User: How does a small helical binder grip a surface crowded with aspartate and glutamate, where much of the site is loop and only a few leucines offer anything greasy? The target is the tRNA adenosine deaminase-associated protein from Streptomyces acidiscabies, possibly just one domain of it.

Target sequence: MYFAALLARTEDGWKASDTELDDVETLSDLADLARESSVDDDTVLVLIEQEDAWFSVVRVDGEDDPRVYVSDASVAARSSYGEVLLADLLAKDSGDDLDALDLDGTEDGEQDSDADEEPAGEAVPHGPVGDPRLLDDLGISEKQLQSLDRDALGEIADALGATEMLEAVR

Starting minibinder: SELERKINLLRYLISMYRRARYLLRRVIRRLIRNGGNSPRLRRMYIMLRRMTISLSRRIRRLTIKIIKLIEEIIRSQ

Backbone model:
């Protein structure tokens, strides 16, 4: 089972709420869900973990693109929620699909490619992916974030001064 | 400045929106021609549709925030 929570920055600190990712199909959906918790472009952090297997942080600042960190991509890829987070991060490496439409000298109907199968069996890297610096300005350095192992969300909350808020929704 | 940063972000979002709409129209046309029988094109359609909707909402909200900021500047003079 996974756990997901939102930490929304306020003038008085952080406010926490739990959330369900059932209706989230894309990273854009998740970012918009996070923005609904924000009143004034204040930062919202989405904290996701699957027991002790992996964790993720998604940071949303107003209307900026979301920033994402996933602690272990190969483990996270085994869940549908991990796949949502990883799709944009990994698609950039293979992501000329729509540009190929622009360079198309033949119509797709004549090529008749049904090769939507998974071509690469080892496309998902082991270990962390994303932006490990997304919490630097909040007092959690890249090295600290990458060193988190057990109870990563609890340690993040401690560093932010949000422990009681997070524990109230766990 | 804060206003200049938001205006630059708005330009970026509008550019992304135009690109996403263009690609979405191309994917829709191909799906119509092949009777909707490409799982890859259907996944692209879903992604581009969601992206386009999200960008439209972000543009609207950011425009409102920019207008409010301009009005605050004018009233402080």
């Amino acid at each position: 089972m996974y756990f997901a929570a939102l930490l929304a920055r306020t003038e008085d600190g952080w406010k926490a709420s739990d959330t369900e990712l059932d209706d989230v199909e894309t990273l854009s959906d998740l970012a918009d869900l996070a923005r609904e918790s924000s009143v004034d472009d204040d930062t919202v952090l989405v904290l996701i973990e699957q027991e002790d297997a992996w964790f993720s942080v998604v940071r949303v600042d107003g209307e900026d693109d979301p920033r994402v960190y996933v602690s272990d991509a190969s483990v996270a890829a085994r869940s549908s929620y991990g796949e949502v987070l990883l799709a944009d991060l990994l698609a950039k490496d293979s992501g000329d699909d729509l540009d190929a439409l622009d360079l198309d000298g033949t119509e797709d109907g004549e090529q008749d490619s049904d090769a939507d199968e998974e071509p690469a069996g080892e496309a998902v890297p082991h270990g962390p992916v994303g932006d490990p610096r997304l919490l630097d300005d909040l007092g959690i350095s890249e090295k600290q974030l990458q060193s988190l192992d057990r109870d990563a969300l609890g340690e993040i909350a401690d560093a932010l001064g949000a422990t009681e808020m997070l524990e109230a929704v766990r | 400045s804060e206003l200049e940063r938001k205006i630059n972000l708005l330009r970026y979002l509008i550019s992304m929106y135009r690109r996403a709409r263009y690609l979405l129209r191309r994917v829709i046309r191909r799906l119509i021609r092949n009777g909707g029988n490409s799982p890859r094109l259907r996944r692209m359609y879903i992604m581009l549709r969601r992206m386009t909707i999200s960008l439209s909402r972000r543009i609207r909200r950011l425009t409102i925030k920019i207008i409010k900021l301009i009005e605050e500047i004018i009233r402080s003079q």

Advisor: The binder brings two helices rich in arginine and lysine, and each step mutates the best version so far, the working design. All structures and binding outcomes here are computed, not measured.

User: The binder's L62, in helix 2, grazes the target's E63. If I introduce L62M, does predicted binding go down?

Advisor: Yes, it drops sharply, and no reliable bound arrangement emerges. So slight an original contact doesn't explain the loss.

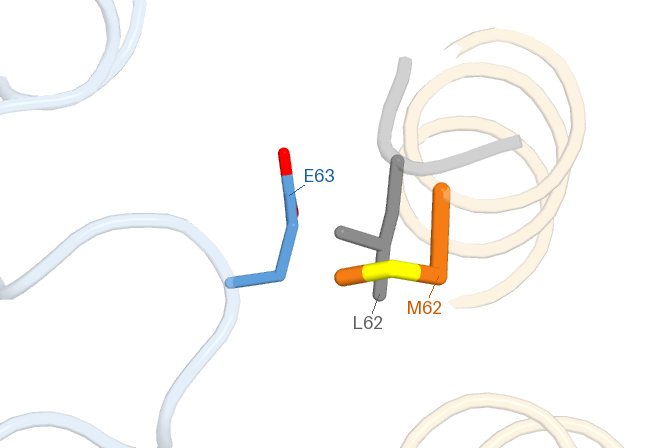
L62M near target E63, with the old side chain gray, the new one orange and target residues blue. Dashes in these pictures mark polar contacts in a single prediction; the text goes by what most predictions agree on, which may be fewer bonds.

User: Nearby, the binder's K65 forms a salt bridge with target D41. What is the net effect on binding of L62Y+K65I?

Advisor: A large predicted loss, with no dependable placement of the binder. Removing a charge pair or adding a bulky ring could each be responsible.

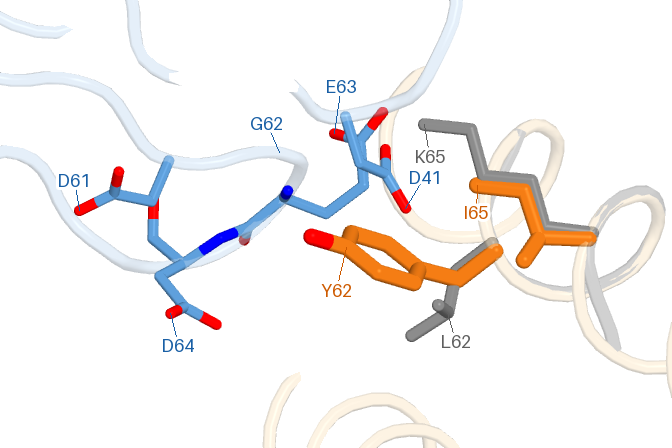
L62Y+K65I laid onto the earlier pose, near target D41, E63 and D64.

User: S54, in binder helix 2, hydrogen-bonds to target D32. Does S54D make a weaker binder?

Advisor: Not weaker; it is predicted to be stronger, and becomes the working design. D54 rests against target S28 but also lies near the like-charged D32, so the contacts don't readily explain the gain.

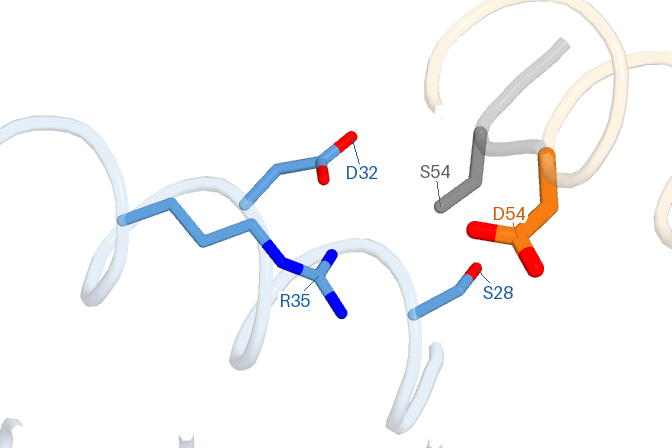
S54D beside target S28, D32 and R35.

User: R19, in binder helix 1, leans on target L98 and pairs with D99. Is binding worse or better with R19K?

Advisor: Neither; the prediction is about the same, so R19 stays. Lysine keeps both contacts, presumably because it too carries a positive tip on a long hydrocarbon stem.

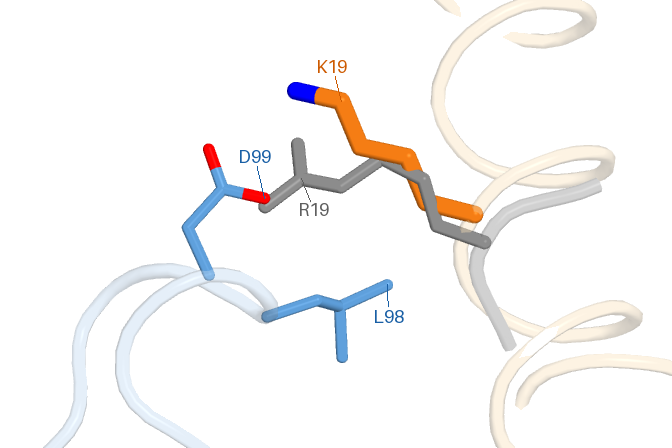
R19K beside target L98 and D99.

User: One turn along, L23 sits against the target's L98 and L101. Does L23F push affinity up or down?

Advisor: Neither direction, the model suggests, and L23 is retained. The ring also reaches target L103, so this hydrophobic patch seems to have room for it without rewarding it.

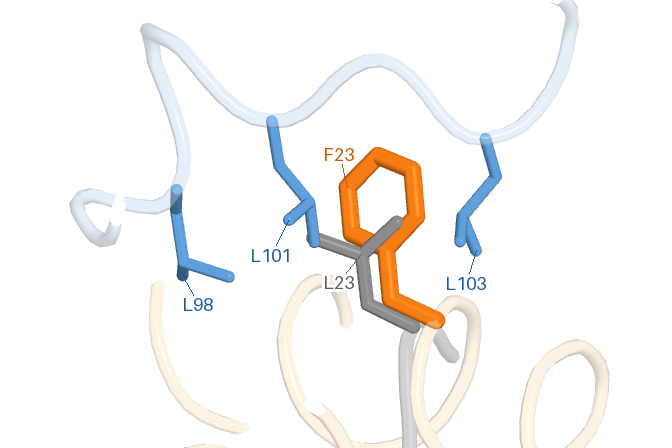
L23F among target L98, L101 and L103.

User: Back to R19 and its contacts with target L98 and D99. If I introduce R19L, does binding fall?

Advisor: Yes, predicted binding falls steeply, leaving no credible pose. Leucine cannot pair with D99, and since lysine is tolerated, the positive charge is probably what matters.

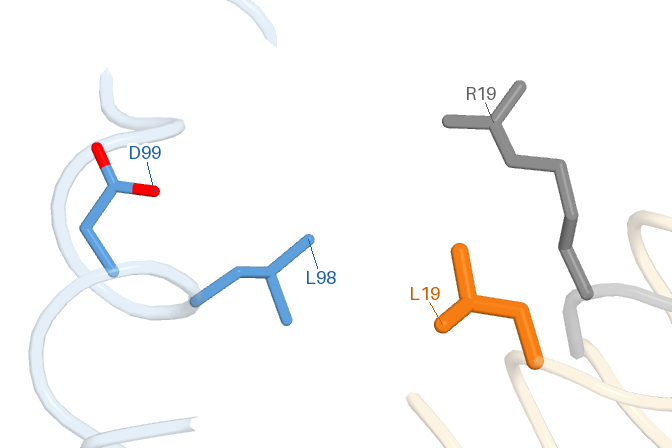
R19L near target L98 and D99.

User: In helix 2, M44 touches target L101 and L103. R58 lies against target R35 and E63, hydrogen-bonds to the E63 backbone and pairs with D65. What is the net effect of M44F+R58Y?

Advisor: A large net loss in predicted binding, with the complex left uncertain. Tyrosine cannot reproduce the arginine's salt bridge, a plausible cause, though F44 may contribute.

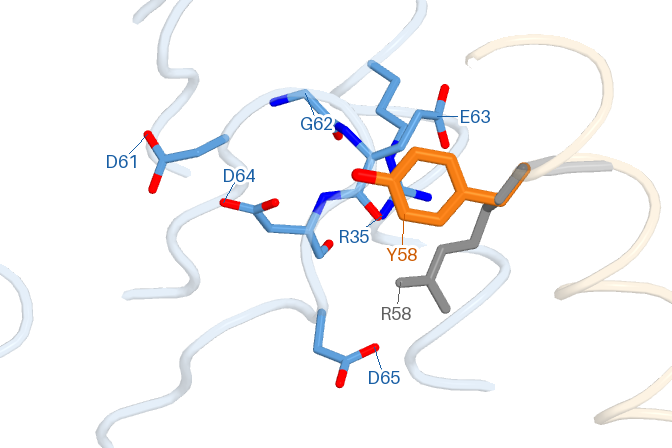
R58Y laid onto the earlier pose, near target R35, E63 and D65.

User: L13, in helix 1, only brushes target E63. Does L13K weaken the binder?

Advisor: Yes, it is predicted to be much weaker, with no settled pose. The contacts don't say why, but a nearby acid evidently doesn't guarantee that lysine helps.

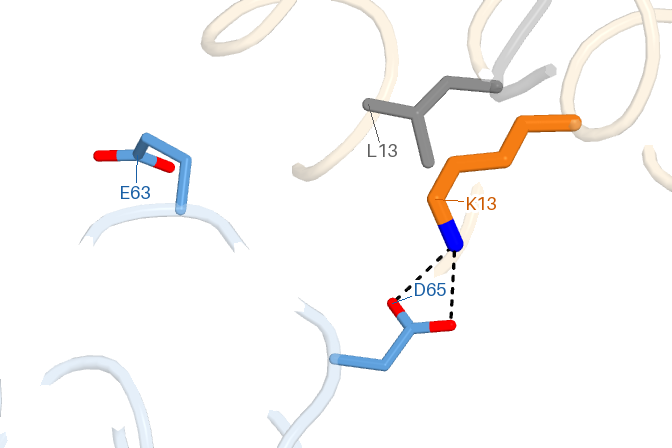
L13K near target E63 and D65.

User: Take L13 again, at the edge of target E63, along with L23 on target L98 and L101. Is binding worse or better with L13N+L23V?

Advisor: Far worse in the prediction, which finds no convincing complex. Both mutations remove hydrophobic surface and bring in poorer helix formers, but their effects can't be separated.

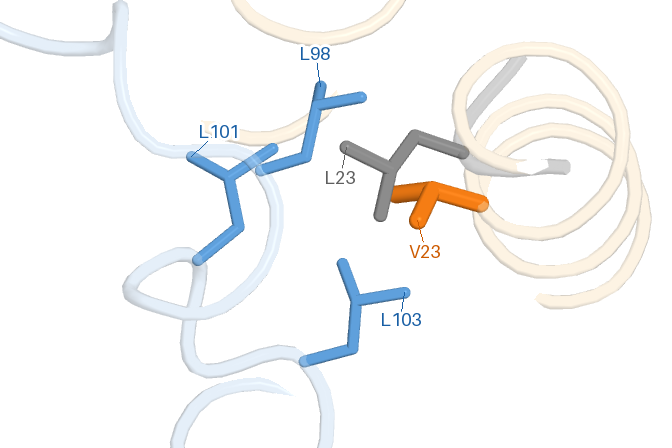
L23V near target L98, L101 and L103.

User: M16, also in helix 1, makes marginal contact with target L98. Does M16R move affinity up or down?

Advisor: Up, as modelled, and it joins S54D in the working design. R16 forms a salt bridge with target D65, so the gain likely comes from a long, positive side chain reaching an acid that methionine cannot pair with.

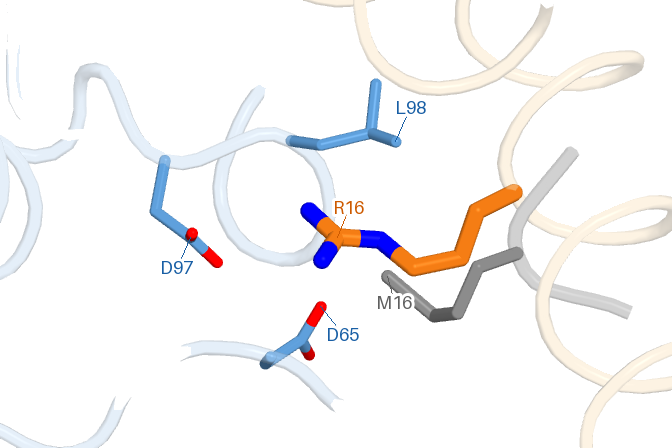
M16R near target D65, D97 and L98.

User: The binder's D54 rests on target S28, close to D32. If I introduce D54Q, does binding go down?

Advisor: Yes, it is predicted to drop, so D54 stays. Glutamine keeps the S28 contact, hydrogen-bonds to target D29 and removes the like-charge pairing, so these contacts don't account for the decline.

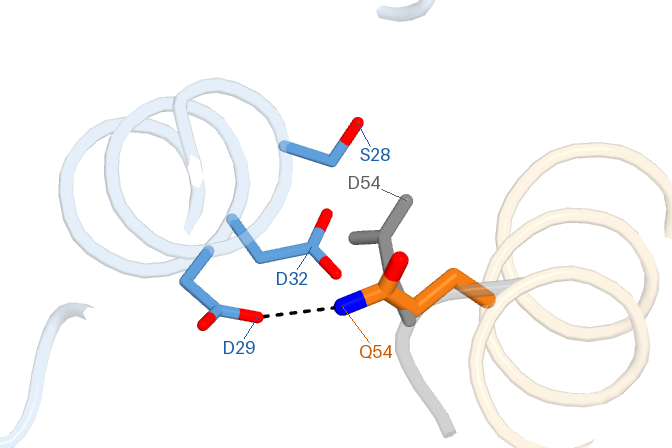
D54Q beside target S28, D29 and D32.

User: R30, in helix 1, lies on target L103 and hydrogen-bonds to the backbone of L103 and T106. M44 touches target L101 and L103. What is the net effect of R30L+M44I?

Advisor: A predicted net gain, and both are carried forward. L30 meets target L103 and E107, while I44 meets D93 and L103. The binder's L23 loses target L101, but its S38 gains a hydrogen bond to D112, R40 a salt bridge with D93, and L41 a contact with T106. Hydrophobic side chains around L103 may seat this loop better, though neither mutation can be credited alone.

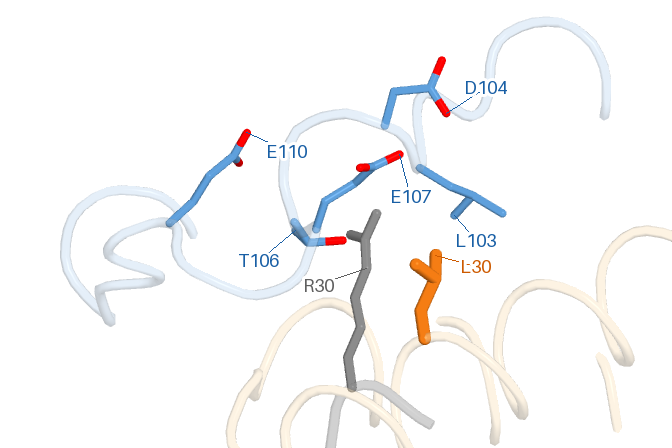
R30L near target L103, T106 and E107.

User: With D54 still against target S28 and near D32, does reverting it with D54S weaken this newer design?

Advisor: Yes, it is predicted to be far weaker. Serine regains its hydrogen bond to target D32, and the binder's R50 pairs with target D29, yet neither compensates. The preference for aspartate holds in both backgrounds.

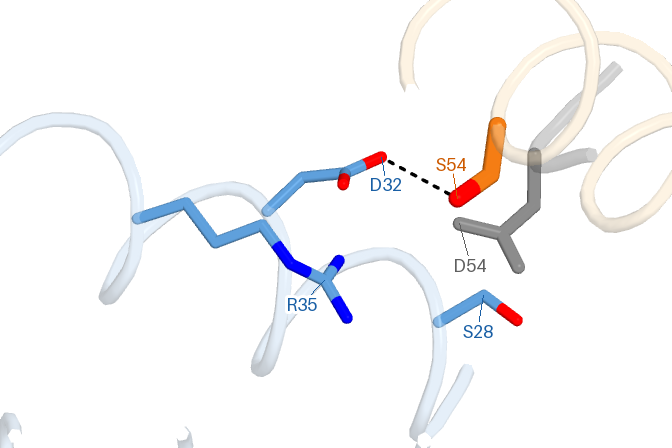
D54S beside target S28, D32 and R35.

User: R58 engages the target's R35, E63 and D65. Is binding worse or better with R58W alone?

Advisor: Much worse by prediction, with no trustworthy pose. This time position 58 is isolated, suggesting that a rigid aromatic ring can't replace a flexible, positive side chain serving both D65 and the E63 backbone.

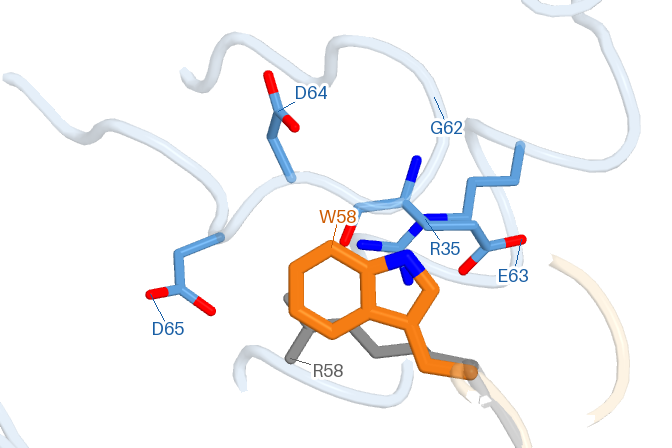
R58W laid onto the earlier pose, near target R35, E63 and D65.

User: What about trimming D54, next to target S28 and D32? Does D54A push affinity up or down?

Advisor: Down, in the model. Alanine scarcely reaches S28, although the binder's R50 gains a salt bridge with target E25. With serine, glutamine and alanine all trailing, the negative charge itself may help, perhaps by offsetting nearby arginines such as the target's R35.

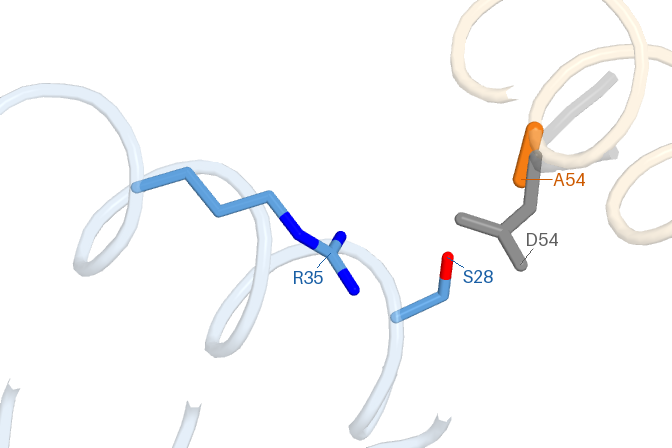
D54A near target S28 and R35.

User: N37, in the binder's loop, skims target D112, and L41, in helix 2, touches target T106. If I introduce N37D+L41N, does binding drop?

Advisor: No, predicted binding holds about steady, and the pair isn't adopted. Neither new residue keeps a stable contact. The binder's L30 loses target E107 and S38 loses D112, while I44 picks up L101. This edge of the interface appears forgiving.

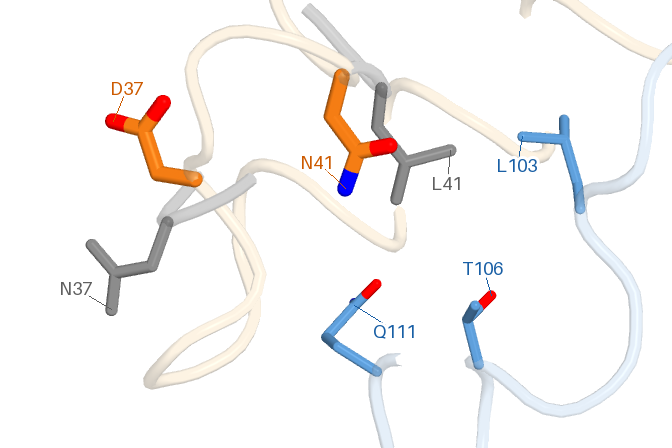
N37D+L41N near target L103, T106 and Q111.

User: In the working design, K65 forms salt bridges with target D41 and E63. What is the net effect of K65A?

Advisor: A predicted net loss, and the binder shifts. A65 merely touches E63. The binder's L9 slides from target E63 and D64 to D65, Y12 loses its hydrogen bond to D65, and both K6 and the acidic E2 approach target D64. K65 probably helps hold this end in register.

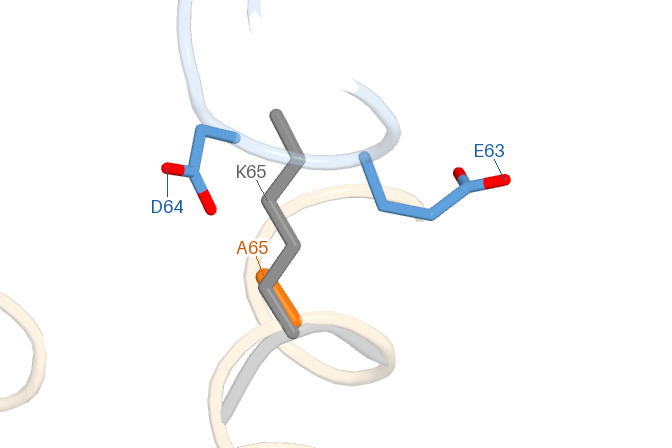
K65A near target E63 and D64, with the old binder laid onto the new pose.

User: In helix 1, L13 grazes target E63, while R26 lies on target L103 and pairs with D104. Does L13F+R26H give a weaker binder?

Advisor: Yes, weaker as predicted, so it is set aside. F13 presses on E63, and H26 keeps L103 but has only a hydrogen bond to D104. The binder's R33 and R57 gain salt bridges with target E107 and D32, while Y12 loses target D65 and L9 loses D64. Either the lost charge at 26 or crowding at 13 could be the cause.

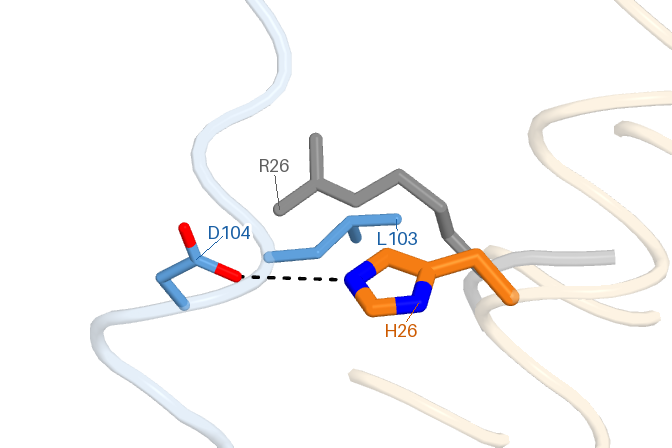
R26H beside target L103 and D104.

User: Which design comes out best overall?

Advisor: The one carrying M16R+R30L+M44I+S54D, predicted to bind far better than the start, with a confidently modelled interface. In this model R16 hydrogen-bonds to the backbone of target G95, so its earlier pairing with D65 may not be a fixed feature.

Final sequence: SELERKINLLRYLISRYRRARYLLRRVIRLLIRNGGNSPRLRRIYIMLRRMTIDLSRRIRRLTIKIIKLIEEIIRSQ

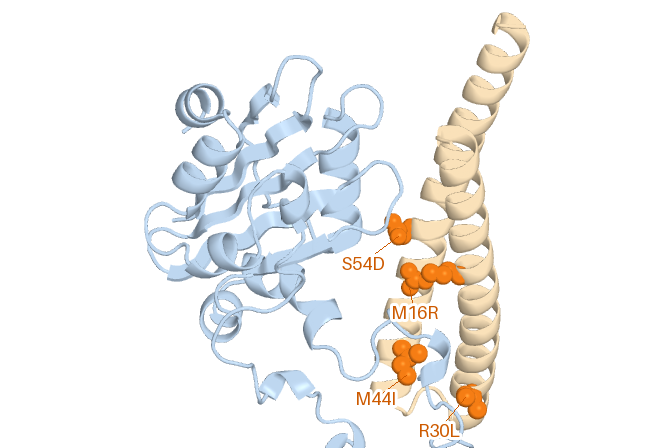
The final complex, with the target pale blue, the binder pale orange and side chains that differ from the start as orange spheres.

User: So what does this target want from a binder?

Advisor: The predictions favor long, positive side chains at particular binder positions: arginine or lysine at 19 for target D99, arginine at 58 for D65 and the E63 backbone, lysine at 65 for D41 and E63, and arginine at 16. The binder's K6, R26, R40, R43 and R61 also form modelled salt bridges, though none is tested alone.

Around the target's L98 and L103, they favor hydrophobic side chains: leucine or phenylalanine at binder position 23, and leucine at 30 together with isoleucine at 44. Position 54 prefers aspartate despite the neighboring target D32, while 37 and 41 seem tolerant.

They argue against removing the charge at 19 or 65, putting an aromatic ring at 58, or replacing the leucines at 13 and 62, which hardly touch the target yet fare better than every variant that alters them. Even on so acidic a surface, added positive charge is predicted to help at 16 and hurt at 13, so placement counts.